Interviewer: What is the target, and where does the binder sit?

Designer: It is a cupin from Alphaproteobacteria. A 64-residue minibinder is modelled pairing its second strand with an exposed target strand and reaching the surrounding strands and loops. Every structure and binding outcome here is computed, not measured.

Interviewer: The target sequence is: MAATVVDRFIDEVRSAVAEAPDAAAAVDRVVPLMRTLAGDRSWIRPEYYEVDADQGFGIVVLHEEPQDGFLVETICWAPGRGVAPHDHRTWGVVIGLDGREVNVDWRRLDDGKVPGRATLETAAETVVEQGVVKTFAPADIHSIRNASDRPSLSLHVYGRNLAKLDRSEFNPLAGTEAPCPKRAKKQANTE

The starting binder, our initial parent sequence, is: MEKRRYDVYLFTARGSQIYTIEAPADADLDDLTAELVRRFSRELRDENGRPMPIEPSNVNIEPA

The two are predicted to dock like this:
Amino acid sequence: MAATVVDRFIDEVRSAVAEAPDAAAAVDRVVPLMRTLAGDRSWIRPEYYEVDADQGFGIVVLHEEPQDGFLVETICWAPGRGVAPHDHRTWGVVIGLDGREVNVDWRRLDDGKVPGRATLETAAETVVEQGVVKTFAPADIHSIRNASDRPSLSLHVYGRNLAKLDRSEFNPLAGTEAPCPKRAKKQANTE
Amino acid sequence: MEKRRYDVYLFTARGSQIYTIEAPADADLDDLTAELVRRFSRELRDENGRPMPIEPSNVNIEPA
């Protein structure tokens, strides 16, 4: 039952992405599909709430489309944990499933021409809780933190597999930009 | 003692992390940084299970 719902969602995303003429269209077509899936809690499994103690969150990969295609995953953030500003180098859509997490959008003030340096300022905050959507253009910079005392869970779709992209992370307090290291992930169990 | 929340940014070879902690509102942030550096140096391991070198420059603190 739950596997059928996620499999259907993946098929729908595949069709939507294949028919989209660009990233913005892909995002617009994927958002309503994510709202539908997020409205059905039957597919959410206990293992999606497992976190990696060292990184403070757990990533469960639900689907990796062949040939460097779209990625579907869940992320669970432990209470009090998060990551500094980073980009994705592809479009993204995130929807809250459970708990609450704070998304901060950042604006880059420098022109990117001095290697290793970046000046950022906060632009907006969004509390991502059940049903709340955030979308990202490829260059958008954001950070996430779970400022609550309970886990947060969200569903993520990205236009490409993030592990294959040369993404950046940023230290806004030091004014630096560096390569984003790969994060530990798990593959979803079969239903 | 009045407490407040702080966001702690930690940058290591394994990537960035944020910790939200509570500490006295009048905490000396240099002392708090030193304490966190000692804790992280004791607790954090690299991908090979070896202690990660943590320096004060890897840790930034701001009020939440």

What does A13S/I18V do?

Designer: Binder Ala13, in a loop, grazes target Pro181. Binder Ile18, on the second strand, pairs backbones with target Gly82 and rests against Gly82, Val83 and Ala84. The variant is predicted to be damaging, with no reliable placement. Shorter valine may cover that strand less well, though either replacement could be responsible.

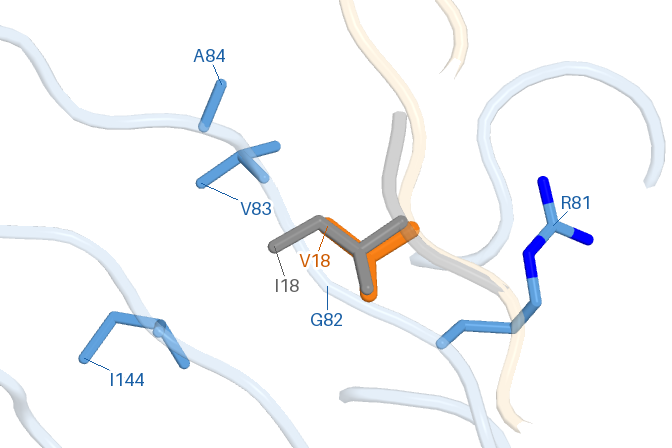
I18V is shown with the old side chain gray, the new one orange, and target residues, including Gly82, Val83 and Ala84, blue. Dashes in these pictures mark polar contacts in a single prediction; the text goes by what most predictions agree on, which may be fewer bonds.

Interviewer: And I18S/T20S?

Designer: Alongside Ile18, this changes binder Thr20, which touches target Gly80 and pairs with its backbone. It is predicted to be severely damaging, and the binding arrangement is uncertain. Two serines probably sacrifice both packing and strand preference.

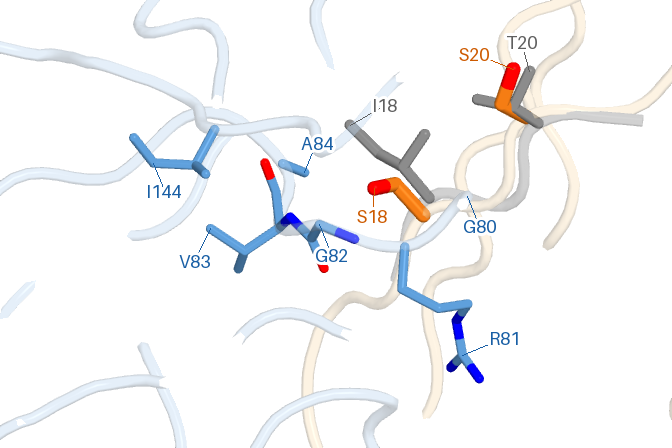
I18S/T20S is shown beside target Gly80 through Ala84.

Interviewer: What about Y19F/T20I?

Designer: Binder Tyr19 lies against target Arg81 and hydrogen-bonds to it, next to Thr20 on target Gly80. This pair is predicted to be strongly advantageous and becomes the parent sequence. Phe19 keeps the packing without the hydrogen bond. Ile20 keeps the backbone pairing and also reaches target Arg145 and Ala147. That added nonpolar contact plausibly helps, although the two replacements arrive together.

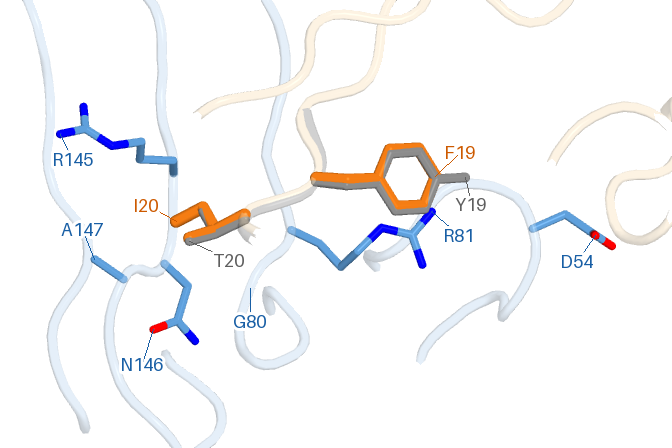
Y19F/T20I is shown with target Gly80, Arg81, Arg145 and Ala147.

Interviewer: How does S16Y/I20T fare?

Designer: Binder Ser16, on the second strand, hydrogen-bonds to the backbone of target Ala84, while its own backbone bonds to target Glu169 and Arg183. Ile20 has the contacts just described. The predicted effect is very damaging, leaving no dependable pose. Tyrosine may crowd the serine's space, while threonine likely gives up packing.

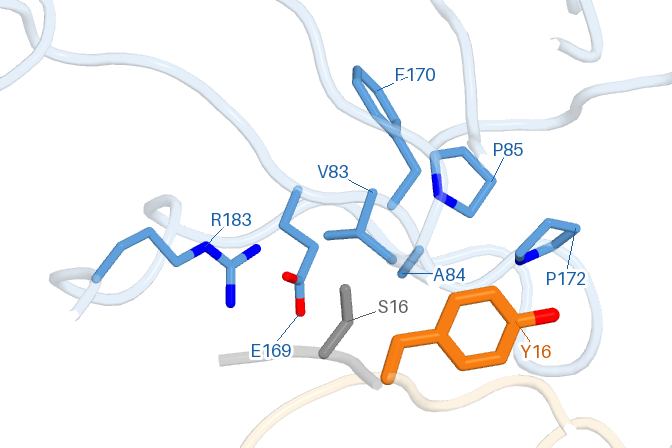
S16Y is shown among target Ala84, Glu169 and Arg183.

Interviewer: What happens with I20Y/N60H?

Designer: Binder Ile20 pairs with target Gly80; binder Asn60, on the third strand, hydrogen-bonds to target Asn171 and touches Leu173. The variant is predicted to be highly damaging. His60 preserves both contacts. Tyr20 gains a hydrogen bond to target Arg145 but loses the backbone pairing, and binder Arg5 loses its bond to target Ala147. The bulky ring may pry the strands apart.

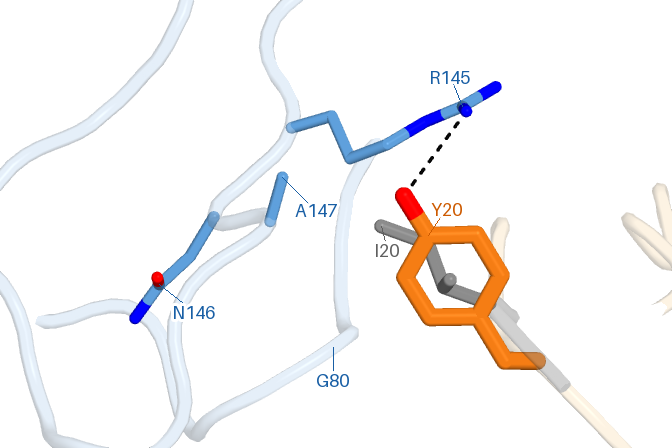
I20Y is shown near target Gly80, Arg145 and Ala147.

Interviewer: And D7Y/I20S?

Designer: Binder Asp7, on the first strand, forms a salt bridge with target Arg145, which Ile20 also touches. Replacing both is predicted to be severely damaging. No trustworthy pose emerges, so disrupted contact around that arginine is only a possible cause.

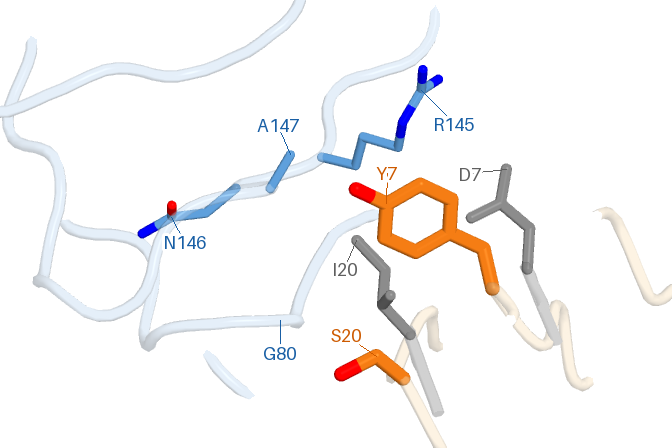
D7Y/I20S is shown with target Gly80, Arg145 and Ala147.

Interviewer: What of Q17H/I20T?

Designer: Binder Gln17, on the second strand, hydrogen-bonds to target Arg81 and the Asp54 backbone and leans on Gln55; Ile20 covers target Gly80, Arg145 and Ala147. The prediction is strongly damaging, with placement unresolved. Histidine may be unable to span glutamine's partners, compounding the loss of isoleucine.

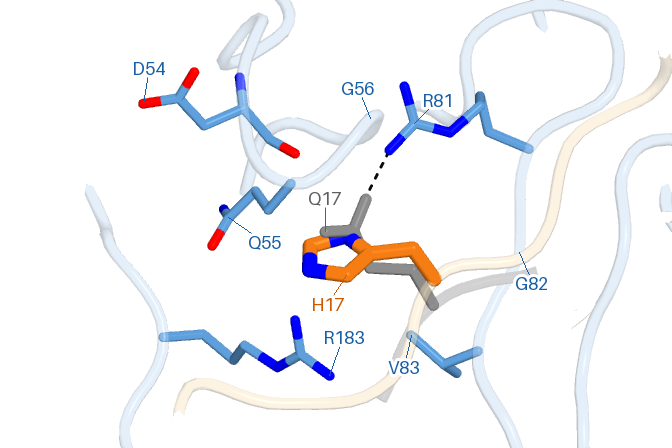
Q17H is shown beside target Asp54, Gln55 and Arg81.

Interviewer: How about I20T/N60D?

Designer: Binder Ile20 reaches target Arg145 and Ala147, and Asn60 meets target Asn171 and Leu173. This variant is predicted to be damaging. Asp60 retains its partners and binder Phe11 adds contact with target Glu169, but Thr20 keeps only the backbone pairing. Lost packing is a likely cause, though the new charge could contribute.

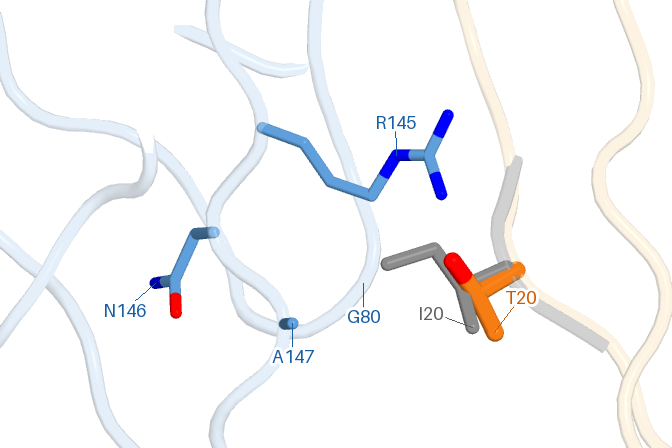
I20T is shown facing target Gly80, Arg145 and Ala147.

Interviewer: And I20N/N60W?

Designer: The same binder residues change, starting from the same contacts. These replacements are predicted to be tolerated, about level with the parent sequence, which stays. Asn20 holds only target Gly80, and binder Arg5 loses its hydrogen bond. Trp60 trades a hydrogen bond for packing across target Asn171, Leu173 and Ala174, perhaps offsetting those losses.

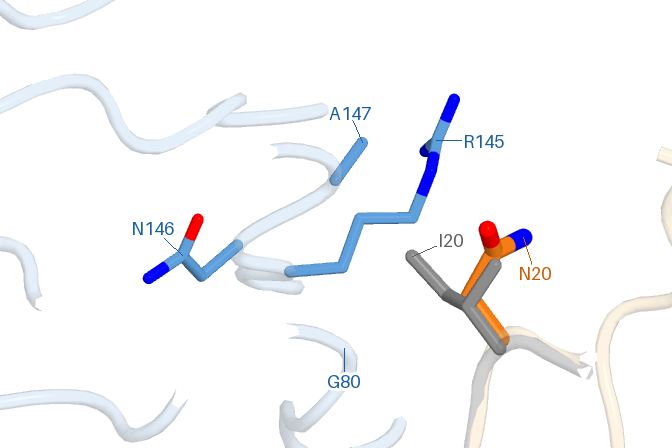
I20N is shown alongside target Gly80, Arg145 and Ala147.

Interviewer: What does D7F/F19Y do?

Designer: Binder Asp7 bridges to target Arg145, and Phe19 rests on target Arg81. The pair is predicted to be tolerated, without gain, and is not kept. Phe7 lies against Arg145, and Tyr19 regains its hydrogen bond. Neither polar interaction seems decisive, unless their effects cancel.

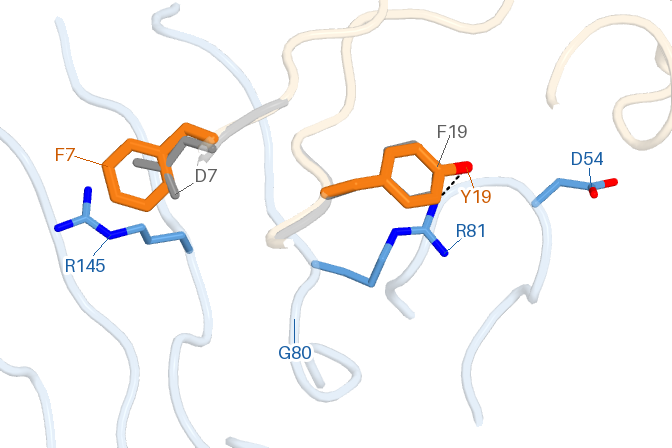
D7F/F19Y is shown with target Arg81 and Arg145.

Interviewer: What about R5D/S16Y?

Designer: Binder Arg5, on the first strand, bonds to the backbone of target Ala147, while Ser16 nestles against target Ala84. The computed outcome is very damaging, with no settled pose. Aspartate probably cannot replace arginine as a hydrogen-bond donor. Both Tyr16 variants fare badly, consistent with crowding, but neither isolates it.

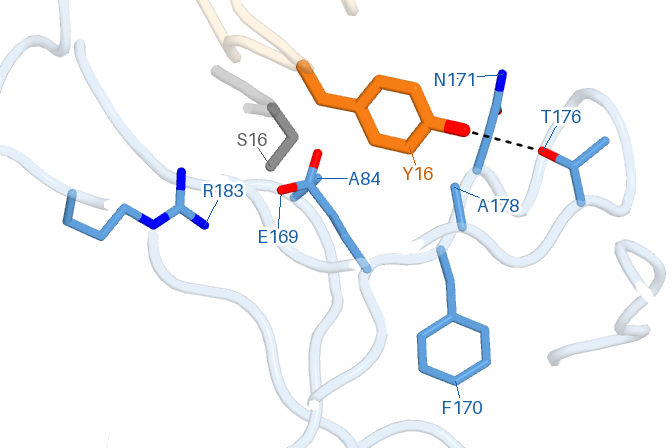
S16Y is shown near target Ala84, Glu169, Phe170 and Arg183.

Interviewer: And D7L/A13E?

Designer: Binder Asp7 has its salt bridge to target Arg145, and Ala13 skims target Pro181. Predicted to be advantageous, this variant becomes the parent sequence. Leu7 packs against Arg145, while Glu13 still only grazes Pro181. Arginine's hydrocarbon stretch may suit a nonpolar neighbour, though Glu13 could share the credit.

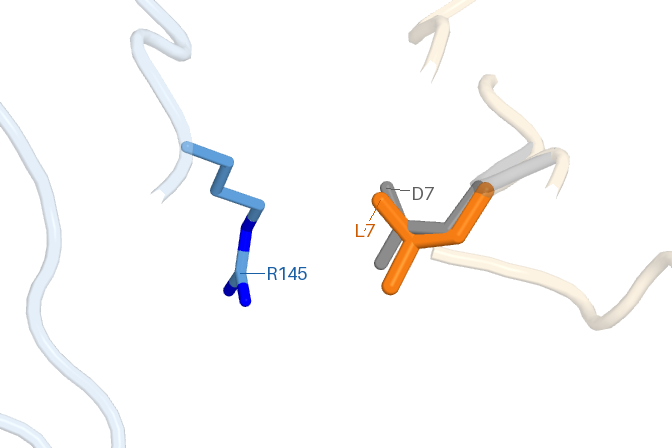
D7L is shown next to target Arg145.

Interviewer: How does F11T/G15L fare?

Designer: Binder Phe11, on the first strand, sits against target Ala84, Phe170 and Asn171. The binder's loop residue Gly15 brushes target Glu169, Pro181 and Arg183. The change is predicted to be severely damaging, without a credible pose. Threonine may leave a gap, and leucine may strain a turn suited to glycine.

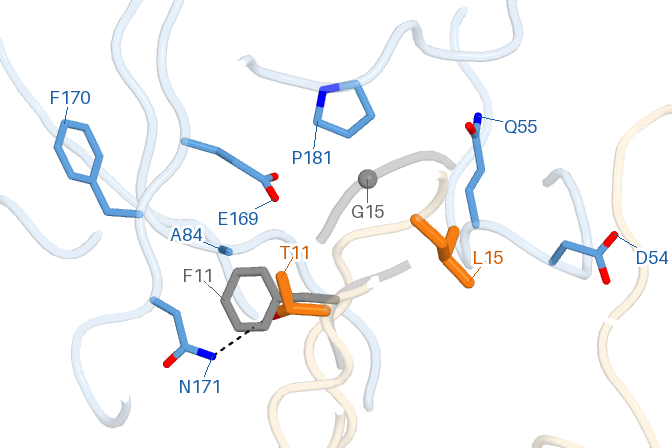
F11T/G15L is shown among target Ala84, Glu169, Phe170, Asn171 and Pro181.

Interviewer: What happens with F11Y/T12M?

Designer: Binder Phe11 fills that same patch, and Thr12, in the loop, lightly touches target Pro181. This is predicted to be highly damaging. Tyr11 hydrogen-bonds to the backbone of target Phe170, and Met12 finds no lasting partner. Binder Tyr9 loses target Pro172 and Leu173, and binder Arg14 loses its salt bridge to target Asp52. Accommodating the hydroxyl may shift the binder.

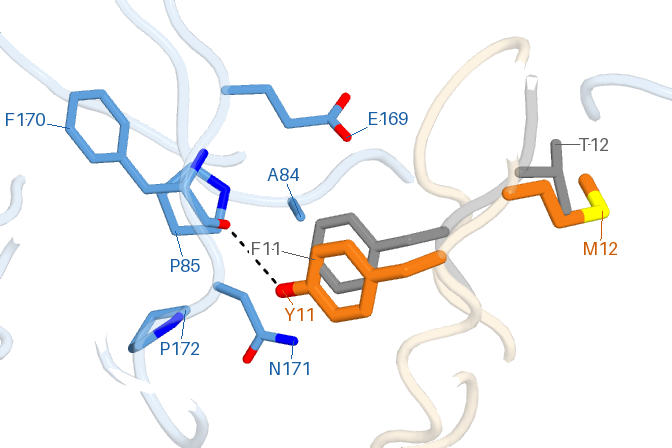
F11Y/T12M is shown beside target Ala84, Phe170 and Asn171.

Interviewer: And L7Y/F11V?

Designer: Binder Leu7 lies on target Arg145, and Phe11 on target Ala84, Phe170 and Asn171. The prediction is strongly damaging, with the pose in doubt. Since an earlier variant tolerates a ring at position 7, shrinking Phe11 seems the likelier cause.

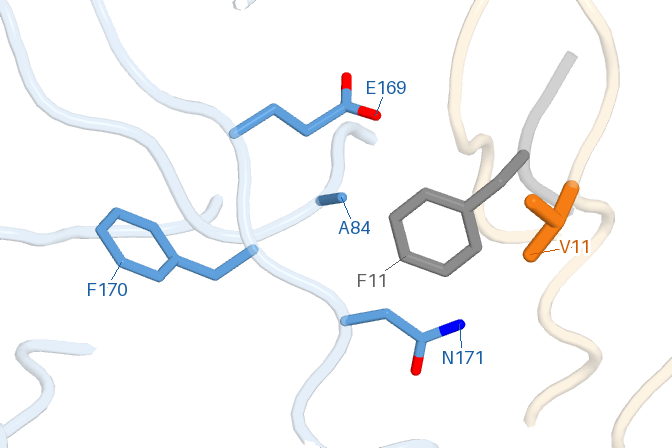
F11V is shown with target Ala84, Glu169, Phe170 and Asn171.

Interviewer: What about E47L/N60S?

Designer: Binder Glu47, in a loop, has no persistent target contact; Asn60 meets target Asn171 and Leu173. The variant is predicted to be advantageous and is carried forward. Ser60 keeps both contacts, Leu47 just reaches target Ala184, and binder Phe11 adds target Glu169. These small changes do not clearly explain the gain.

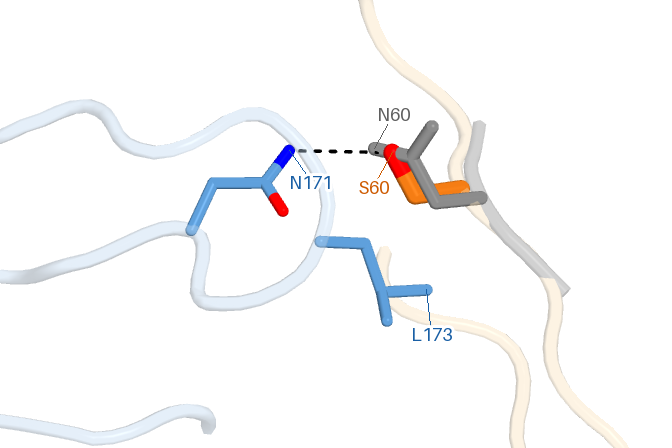
N60S is shown beside target Asn171 and Leu173.

Interviewer: Which design comes out best overall?

Designer: The one carrying D7L/A13E/Y19F/T20I/E47L/N60S, predicted to be far better than the start, with a confidently modelled interface: MEKRRYLVYLFTERGSQIFIIEAPADADLDDLTAELVRRFSRELRDLNGRPMPIEPSNVSIEPA

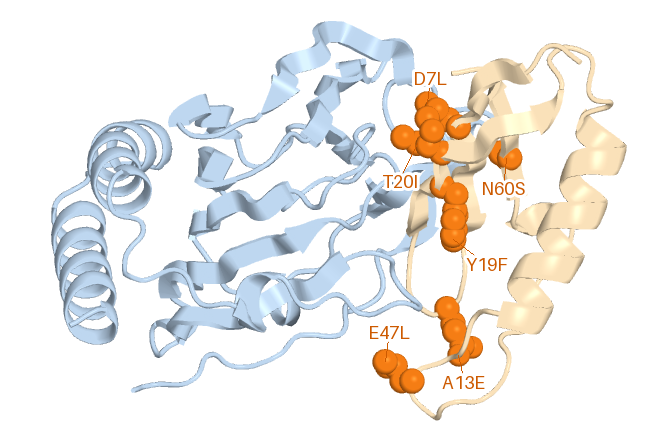
The whole complex shows the target pale blue and the binder pale orange, with side chains that differ from the start as orange spheres.

Interviewer: What does this target want from a binder?

Designer: The predictions favor a strand pairing with target Gly80 and Gly82, with isoleucine at binder positions 18 and 20 and an aromatic ring between them against target Arg81. They favor keeping binder Phe11 and Tyr9 over target Ala84, a small Ser16, and the polar contacts of binder Arg5, Arg14 and Gln17. Leucine suits position 7 against target Arg145, and serine suits position 60 beside target Asn171, where there seems to be some latitude.

They disfavor smaller or hydroxyl-bearing residues at binder position 11, tyrosine at 16, shortening at 18, and serine, threonine or tyrosine at 20. Because replacements come in pairs, each preference is an inference. Preserved strand pairing and snug packing appear to matter more than an extra side-chain hydrogen bond.